Designing a minibinder against a Cellulomonas CPCC domain protein

The starting design was a helical minibinder of 94 residues, set against a cysteine-rich CPCC domain-containing protein from Cellulomonas. Every structure and outcome here was computed, with a prediction model judging each change in place of an assay.

Target sequence: MAGAYGWTTAPDADACRVCGWDLGEPGWTQEPQYVICPCCGAEAGVDDLDERMARAYLIRWIAGGGRWFAAAERPARWSLTSHLSRVGLSVSRAEFPRS

Starting design: DARKREQYESVRRILRSKEFAEAKRKYLRRTGSRREARLFLYELDRAARRQDDREFRDALRDLRRQLREARDEFPPELLRYFRELYELAREVLQ

Predicted complex (target, then binder):
């Protein structure tokens, strides 16, 4: 379960550790590269230092509507539901932040 | 040319630094994330990587707006980095 996302256990260094978007460059090698994901807005080395942090960011992003962060770069046919299904991620309403 | 490439690299060096990331983590803990601030940093880095003067000028305009309109919302350490970025970025565009 914990390794089902593609962040710390995934072989692909180019995947955003939060939302799984292909960054087109490594977000992490052995060190964070401080890349900001255009999809979810998470920064490698800031928002994703461990699974707990990455998951918390993902939940907040989805609870806030899951909008494309860098809107001008949003692919024309992108949708949150399709994206999450493709990368194997989900968030339940019980996980949404309170207060 | 080589001078301009070096100027863009100087901006990227700040944007990609551990020290700047640490300052941003403090900001996230204290005041919450500002989407607009993170967006202009993304755009500035992308424009610098591509060495695209038009995109860079647009991102610089957004940085100046943030410094003017949201100054009181940023911790002093982060404001110092924003000002340093602004001064370096202006020199790139001459």
């Amino acid at each position: 379960m914990a390794g089902a996302y593609g962040w710390t256990t995934a072989p692909d260094a180019d995947a955003c550790r939060v939302c799984g978007w292909d960054l087109g460059e490594p977000g992490w090698t052995q060190e964070p590269q401080y890349v900001i994901c255009p999809c979810c807005g998470a920064e490698a080395g800031v928002d994703d230092l461990d699974e707990r942090m990455a998951r918390a960011y993902l939940i907040r992003w989805i609870a806030g509507g899951g909008r494309w962060f860098a809107a001008a770069e949003r692919p024309a046919r992108w949708s949150l539901t399709s994206h999450l299904s493709r990368v194997g991620l989900s968030v339940s309403r019980a996980e949404f932040p309170r207060s | 040319d080589a001078r301009k490439r070096e100027q863009y690299e100087s901006v990227r060096r700040i944007l990609r630094s551990k020290e700047f990331a640490e300052a941003k983590r403090k900001y996230l803990r204290r005041t919450g994330s500002r989407r607009e601030a993170r967006l202009f940093l993304y755009e500035l880095d992308r424009a610098a990587r591509r060495q695209d003067d038009r995109e860079f000028r647009d991102a610089l305009r957004d940085l100046r707006r943030q410094l003017r309109e949201a100054r009181d919302e940023f911790p002093p350490e982060l404001l110092r980095y924003f000002r340093e970025l602004y001064e370096l970025a202006r020199e790139v565009l001459q």

The binder's third helix laid Arg35, Arg38, Leu39 and Tyr42 across a nonpolar patch formed by the target's Ile36, Pro38, Phe69 and Ala70. From the second helix, Lys18 and Ala21 rested against target Tyr34. Around these contacts, the binder's Arg16, Lys24, Arg38 and Arg46 formed salt bridges with the target's Glu25, Glu43, Asp47 and Glu73, respectively. All swaps were made in the binder, and each variant was built on and compared with the best design so far.

The first variant combined S17E, R35Q and R38K. Binder Ser17 had grazed target Tyr34, and Arg35 had leaned on target Phe69. Arg38 had lain against the target's Ile36 and Phe69 while bonding to its Asp47 and the backbone of Gly41. Computed binding stayed about level, and the swaps were dropped. Glu17 found no lasting partner and Gln35 only brushed Phe69, but Lys38 reproduced the arginine's contacts. Either long, positive side chain seemed to suit position 38.

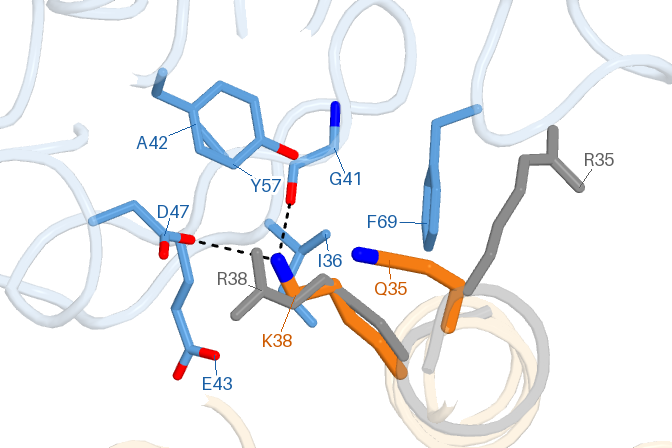
R38K and R35Q near target Ile36, Gly41, Asp47 and Phe69, with old side chains in gray, new ones in orange and target residues in blue. Only one of the repeated predictions is pictured each time, with dashes for its possible hydrogen bonds; the text counts only contacts that most of the models share.

S17Y, K24F and R35F placed aromatic rings where the binder had skimmed target Tyr34, paired with target Glu43 and rested on target Phe69. This variant was predicted to bind far worse. It could not be placed reliably on the target, so its contacts were unknown. Added bulk or the loss of positive charge beside an acidic surface might have been responsible, but no single swap could be blamed.

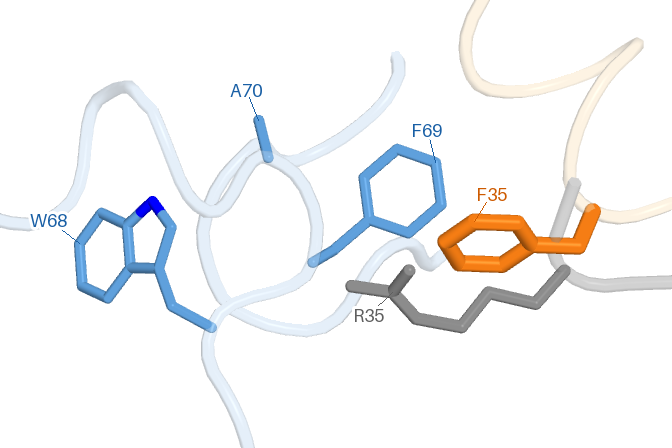
R35F beside target Trp68, Phe69 and Ala70.

Next came A21W, K24Y and L39M. Binder Ala21 had touched target Tyr34, Lys24 had paired with target Glu43, and Leu39 had covered target Phe69 and Ala70. Predicted binding hardly moved, so the starting design stayed. Trp21 spread across the target's Tyr34, Ile36 and Glu43, donating a hydrogen bond to the glutamate. However, Tyr24 made no lasting contact, Met39 held only Phe69, and binder Arg25 left target Val46. Gains and losses may have cancelled.

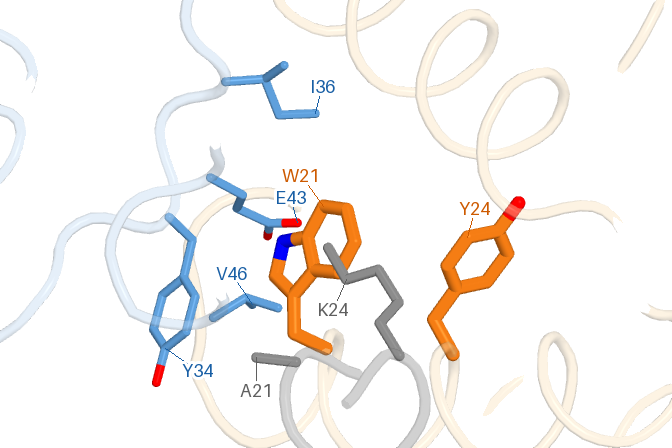
A21W and K24Y with target Tyr34, Ile36, Glu43 and Val46.

Y42R replaced a binder tyrosine that had nestled among the target's Ile36, Pro38, Phe69 and Ala70 and hydrogen-bonded to its Glu73. Computed binding went down sharply, and no dependable arrangement of the complex emerged. The largely nonpolar site probably favored a broad ring over a flexible chain whose charge is costly to remove from water.

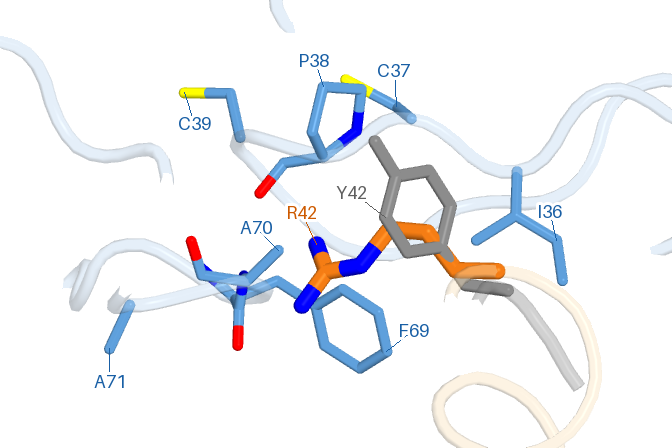
Y42R laid onto the earlier design's pose, near target Ile36, Pro38, Phe69 and Ala70.

F56L changed a residue in the binder's fourth helix that had made no sustained contact with the target. The swap was predicted to boost binding, and this variant became the best design so far. Leu56 also stayed off the target, so direct contacts did not explain the gain. A smaller side chain may have altered how the binder's helices settled together.

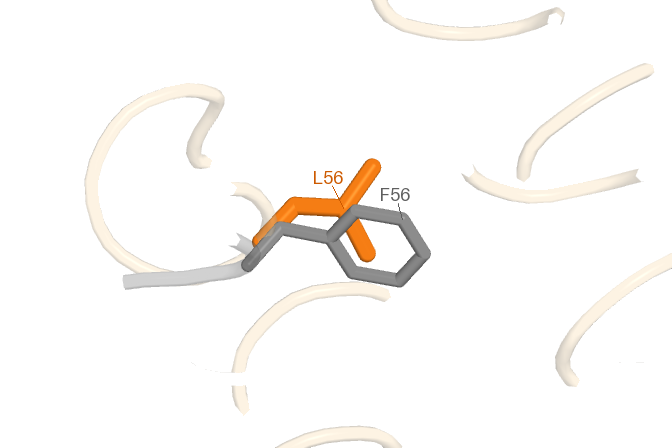
F56L, with no target residue near enough to be drawn.

With Leu56 carried forward, E19R and F20R altered neighbors in the binder's second helix, neither of which had engaged the target. The pair was predicted to bind worse. The arginines did not engage it either, while binder Arg25 lost its hold on target Leu49 and the backbone of Gly45. The effect was probably indirect, perhaps a shift of the helix under its changed charge and packing.

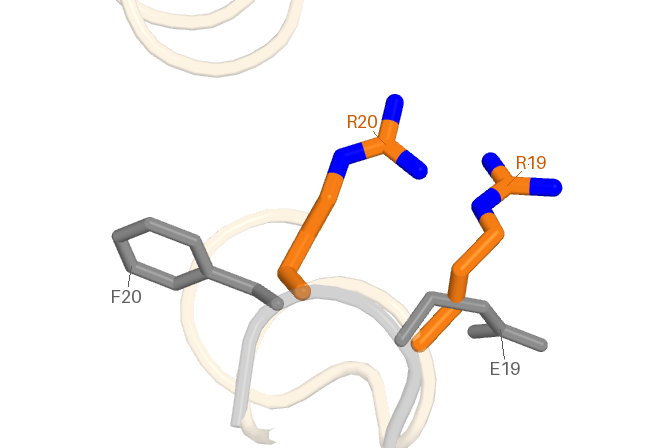
E19R and F20R, with no target residue close enough to show.

Another variant repeated E19R and F20R and added E43Y, at a binder glutamate that likewise had no regular partner on the target. Computed binding fell far below that of the best design so far. The new Tyr43 lay against target Glu73, but binder Arg16 came away from target Tyr34 and Val35, and binder Lys18 also left Tyr34. In this background, the tyrosine appeared to gain its contact at the expense of the opposite edge of the interface.

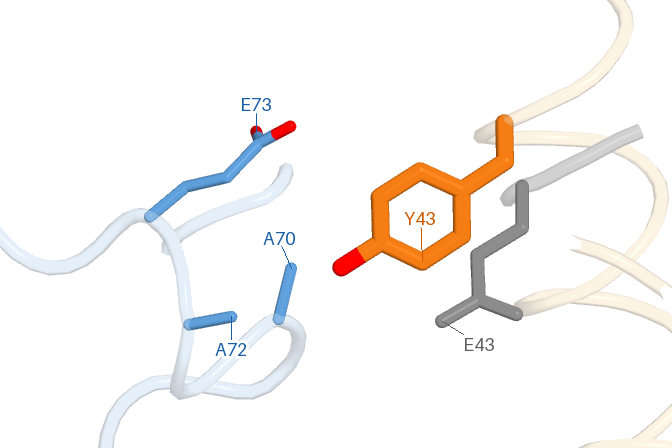
E43Y beside target Ala70, Ala72 and Glu73.

R16S shortened the binder arginine that had formed a salt bridge with target Glu25 and stretched along target Tyr34 and Val35. It was predicted to diminish binding greatly. Ser16 retained only Tyr34. Binder Lys18 lost that same tyrosine, and binder Arg38 exchanged target Ile36 for Tyr57. Serine presumably lacked the reach and charge to secure this side of the site.

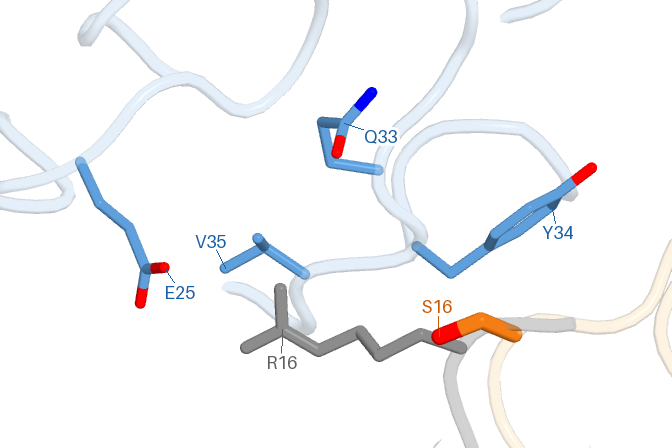
R16S among target Glu25, Gln33, Tyr34 and Val35.

A21V enlarged the binder alanine that sat against target Tyr34. Computed binding went down. Val21 still met Tyr34 and binder Arg16 picked up target Gln33, but binder Lys18 slipped off Tyr34 and binder Arg25 lost target Gly45 and Leu49. Size alone was an unlikely cause, since tryptophan had been tolerated here alongside other swaps. Valine branches close to the backbone, which may have fitted this helical position poorly.

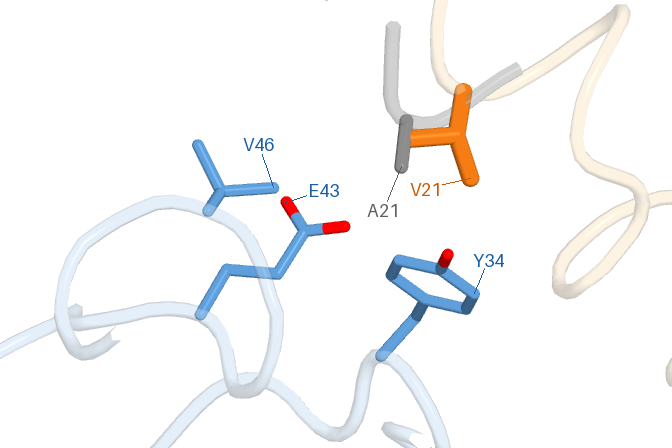
A21V with target Tyr34, Glu43 and Val46.

R46Q and R49L removed binder arginines that, in the best design so far, formed salt bridges with target Glu73 and Glu25, respectively. The variant was predicted to bind about equally well and was not kept. Gln46 only skimmed Glu73, and Leu49 had no stable contact. These bridges may have been worth little, as is common when water competes for charges at the rim of an interface.

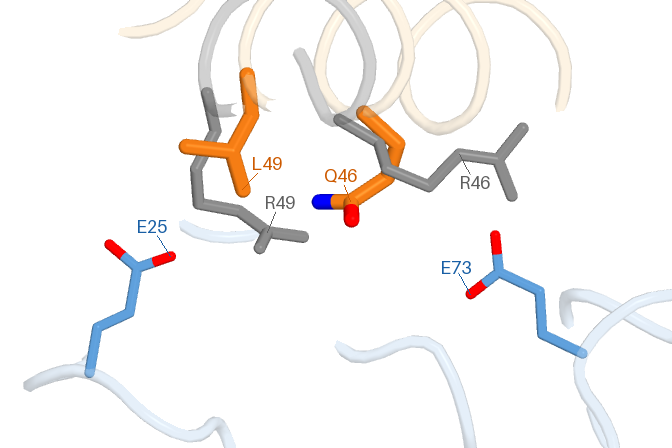
R46Q and R49L with target Glu25 and Glu73.

R38K, E43Y and D45H all fell in the binder's third helix. Arg38 had contacted the target's Ile36, Gly41, Asp47 and Phe69, whereas binder Glu43 and Asp45 had held nothing consistently. Together the swaps were predicted to boost binding, and they joined F56L in the best design so far. Lys38 preserved the arginine's contacts, Tyr43 lay against target Glu73 and hydrogen-bonded to it, and His45 touched target Val35 while bonding to the backbone of Tyr34. Binder Arg16 moved from target Glu25, Tyr34 and Val35 to Gln33, and binder Arg49 settled against Glu25. Replacing idle acids with hydrogen-bond donors plausibly suited this acidic surface, although the credit could not be divided.

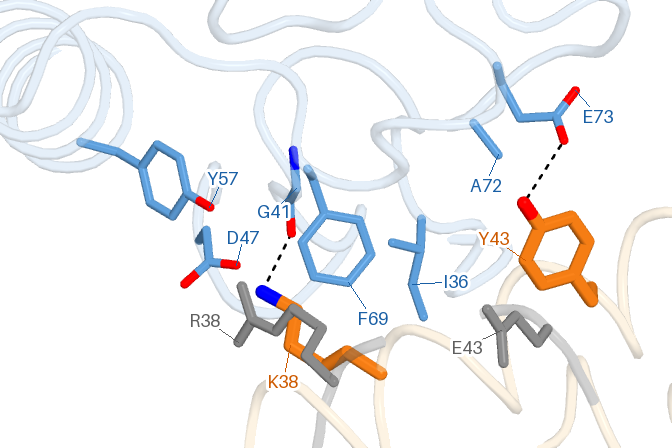
R38K and E43Y near target Ile36, Gly41, Asp47, Phe69 and Glu73.

R16Y then exchanged the binder arginine that now rested on target Gln33 and hydrogen-bonded to it. The result was predicted to bind much worse. Tyr16 made a hydrogen bond to target Glu25, but binder Arg12 lost its salbridge with that residue, and binder His45 left target Val35. A stiff, neutral ring apparently could not stand in for a flexible, positive side chain here.

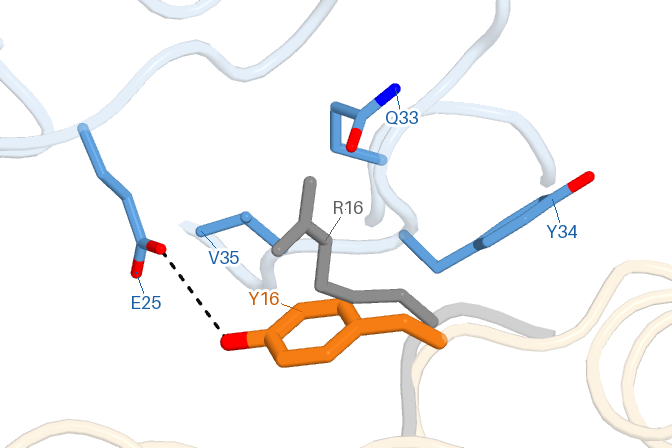
R16Y near target Glu25, Gln33, Tyr34 and Val35.

Y42F took the hydroxyl from binder Tyr42, which at this stage touched target Ile36, Pro38 and Ala70. Computed binding was essentially unchanged, and tyrosine was retained. Phe42 kept those partners and also met target Glu73. Set beside the arginine swap at this position, the result suggested that the ring mattered much more than its hydroxyl.

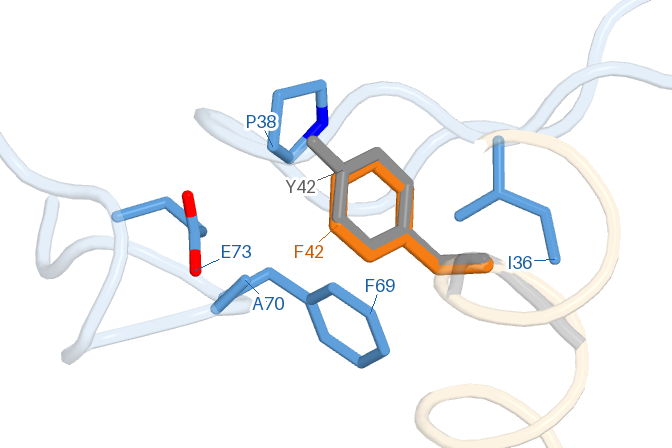
Y42F among target Ile36, Pro38, Phe69, Ala70 and Glu73.

R35W replaced a binder arginine that had lain on target Phe69 and hydrogen-bonded to its backbone. This swap was predicted to diminish binding. Trp35 formed no persistent contact with the target. Since glutamine had been tolerated in an earlier combination, the position probably preferred a flexible polar side chain to a bulky ring, without strictly requiring a charge.

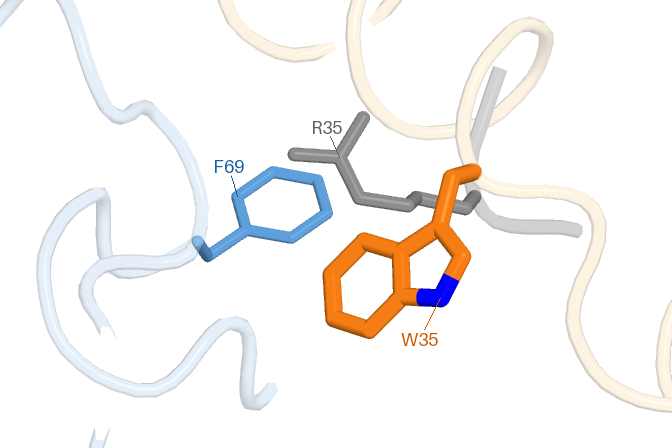
R35W beside target Phe69.

R25N and R49H came as a pair. Binder Arg25 had by now only brushed target Tyr34, Gly45 and Val46, while binder Arg49 had lain against target Glu25 in a salt bridge. Computed binding went up, and both swaps were carried forward. Asn25 hydrogen-bonded to target Glu43 and touched target Val46, and His49 stayed against Glu25.

Elsewhere in the binder, Arg16 regained its bridge to target Glu25 as Arg12 lost its own, Lys24 bonded to the backbone of target Tyr34, and Tyr42 reached target Glu73. Lys38 gave up its bridge to target Asp47. The shorter side chains may have allowed a closer fit, though neither swap was tested alone.

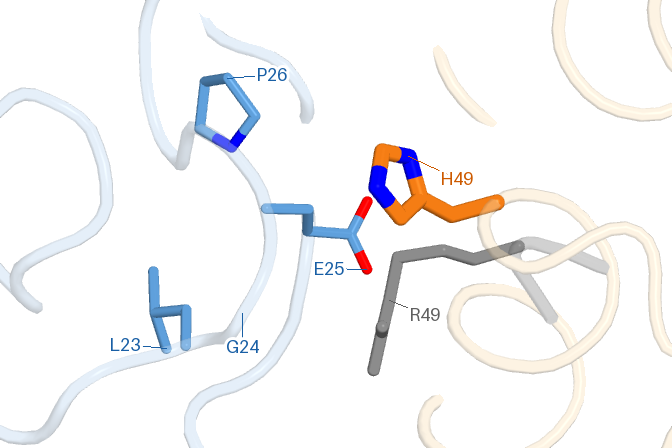
R49H by target Leu23, Gly24, Glu25 and Pro26.

R29H altered a binder arginine that had made only glancing contact with target Val46. Predicted binding held about steady, and the swap was left out. His29 met Val46 just as lightly, which suggested that the position was too peripheral for this change to matter.

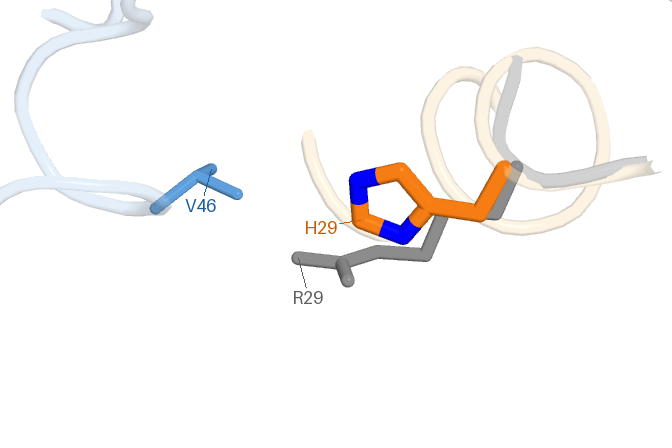
R29H near target Val46.

R16L and R46Y replaced binder arginines on opposite sides of the interface. Arg16 had paired with target Glu25 and both touched and hydrogen-bonded to target Gln33, while Arg46 had paired with target Glu73. Computed binding dropped steeply. Leu16 scarcely reached Gln33, Tyr46 had no lasting partner, and binder His45 traded its bond to the target's Tyr34 backbone for one to Glu25. The earlier swaps at position 16 made the loss of that arginine the likelier cause, but this variant did not separate the two.

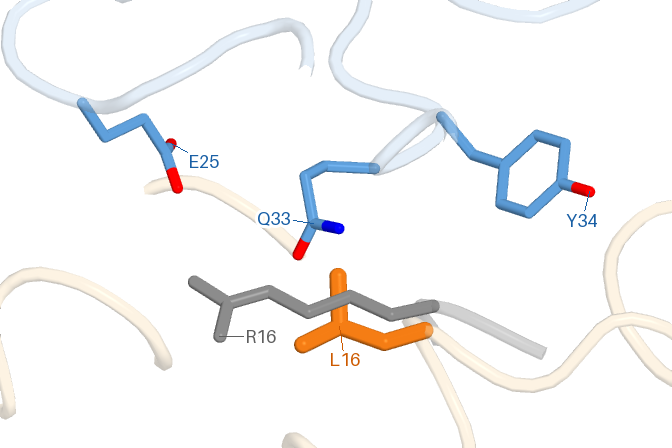
R16L with target Glu25, Gln33 and Tyr34.

The best design overall carried R25N, R38K, E43Y, D45H, R49H and F56L. It was predicted to bind far better than the starting design, and its interface was modelled with confidence.

Final design: DARKREQYESVRRILRSKEFAEAKNKYLRRTGSRREAKLFLYYLHRAAHRQDDRELRDALRDLRRQLREARDEFPPELLRYFRELYELAREVLQ

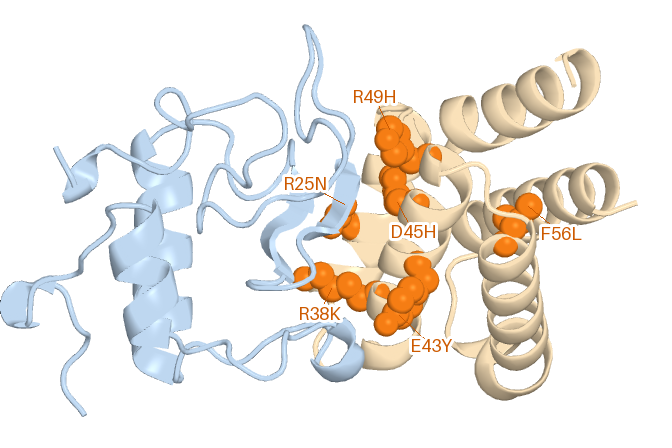
The whole final complex, with the target in pale blue, the binder in pale orange and side chains that differ from the start as orange spheres.

Taken together, the predictions favored a binder that covered the target's nonpolar patch and offered hydrogen-bond donors to the acids and backbone around it. The patch of Ile36, Pro38, Phe69 and Ala70 was well served by an aromatic ring at binder position 42, leucine at 39, lysine or arginine at 38, and a flexible polar side chain at 35. Beside target Glu25 and Gln33, position 16 called for arginine.

Around that center, the favored binder placed Ala21, Lys24 and His45 at target Tyr34, Lys24 and Asn25 at target Glu43, Tyr43 and the replaceable Arg46 at target Glu73, and His49 at target Glu25. The new residues among these were supported only in combination, whereas Leu56 helped on its own from outside the interface. The changes to avoid, according to the predictions, were replacing Arg16, putting arginine at 42, a bulky ring at 35 or valine at 21, and introducing arginines together at 19 and 20.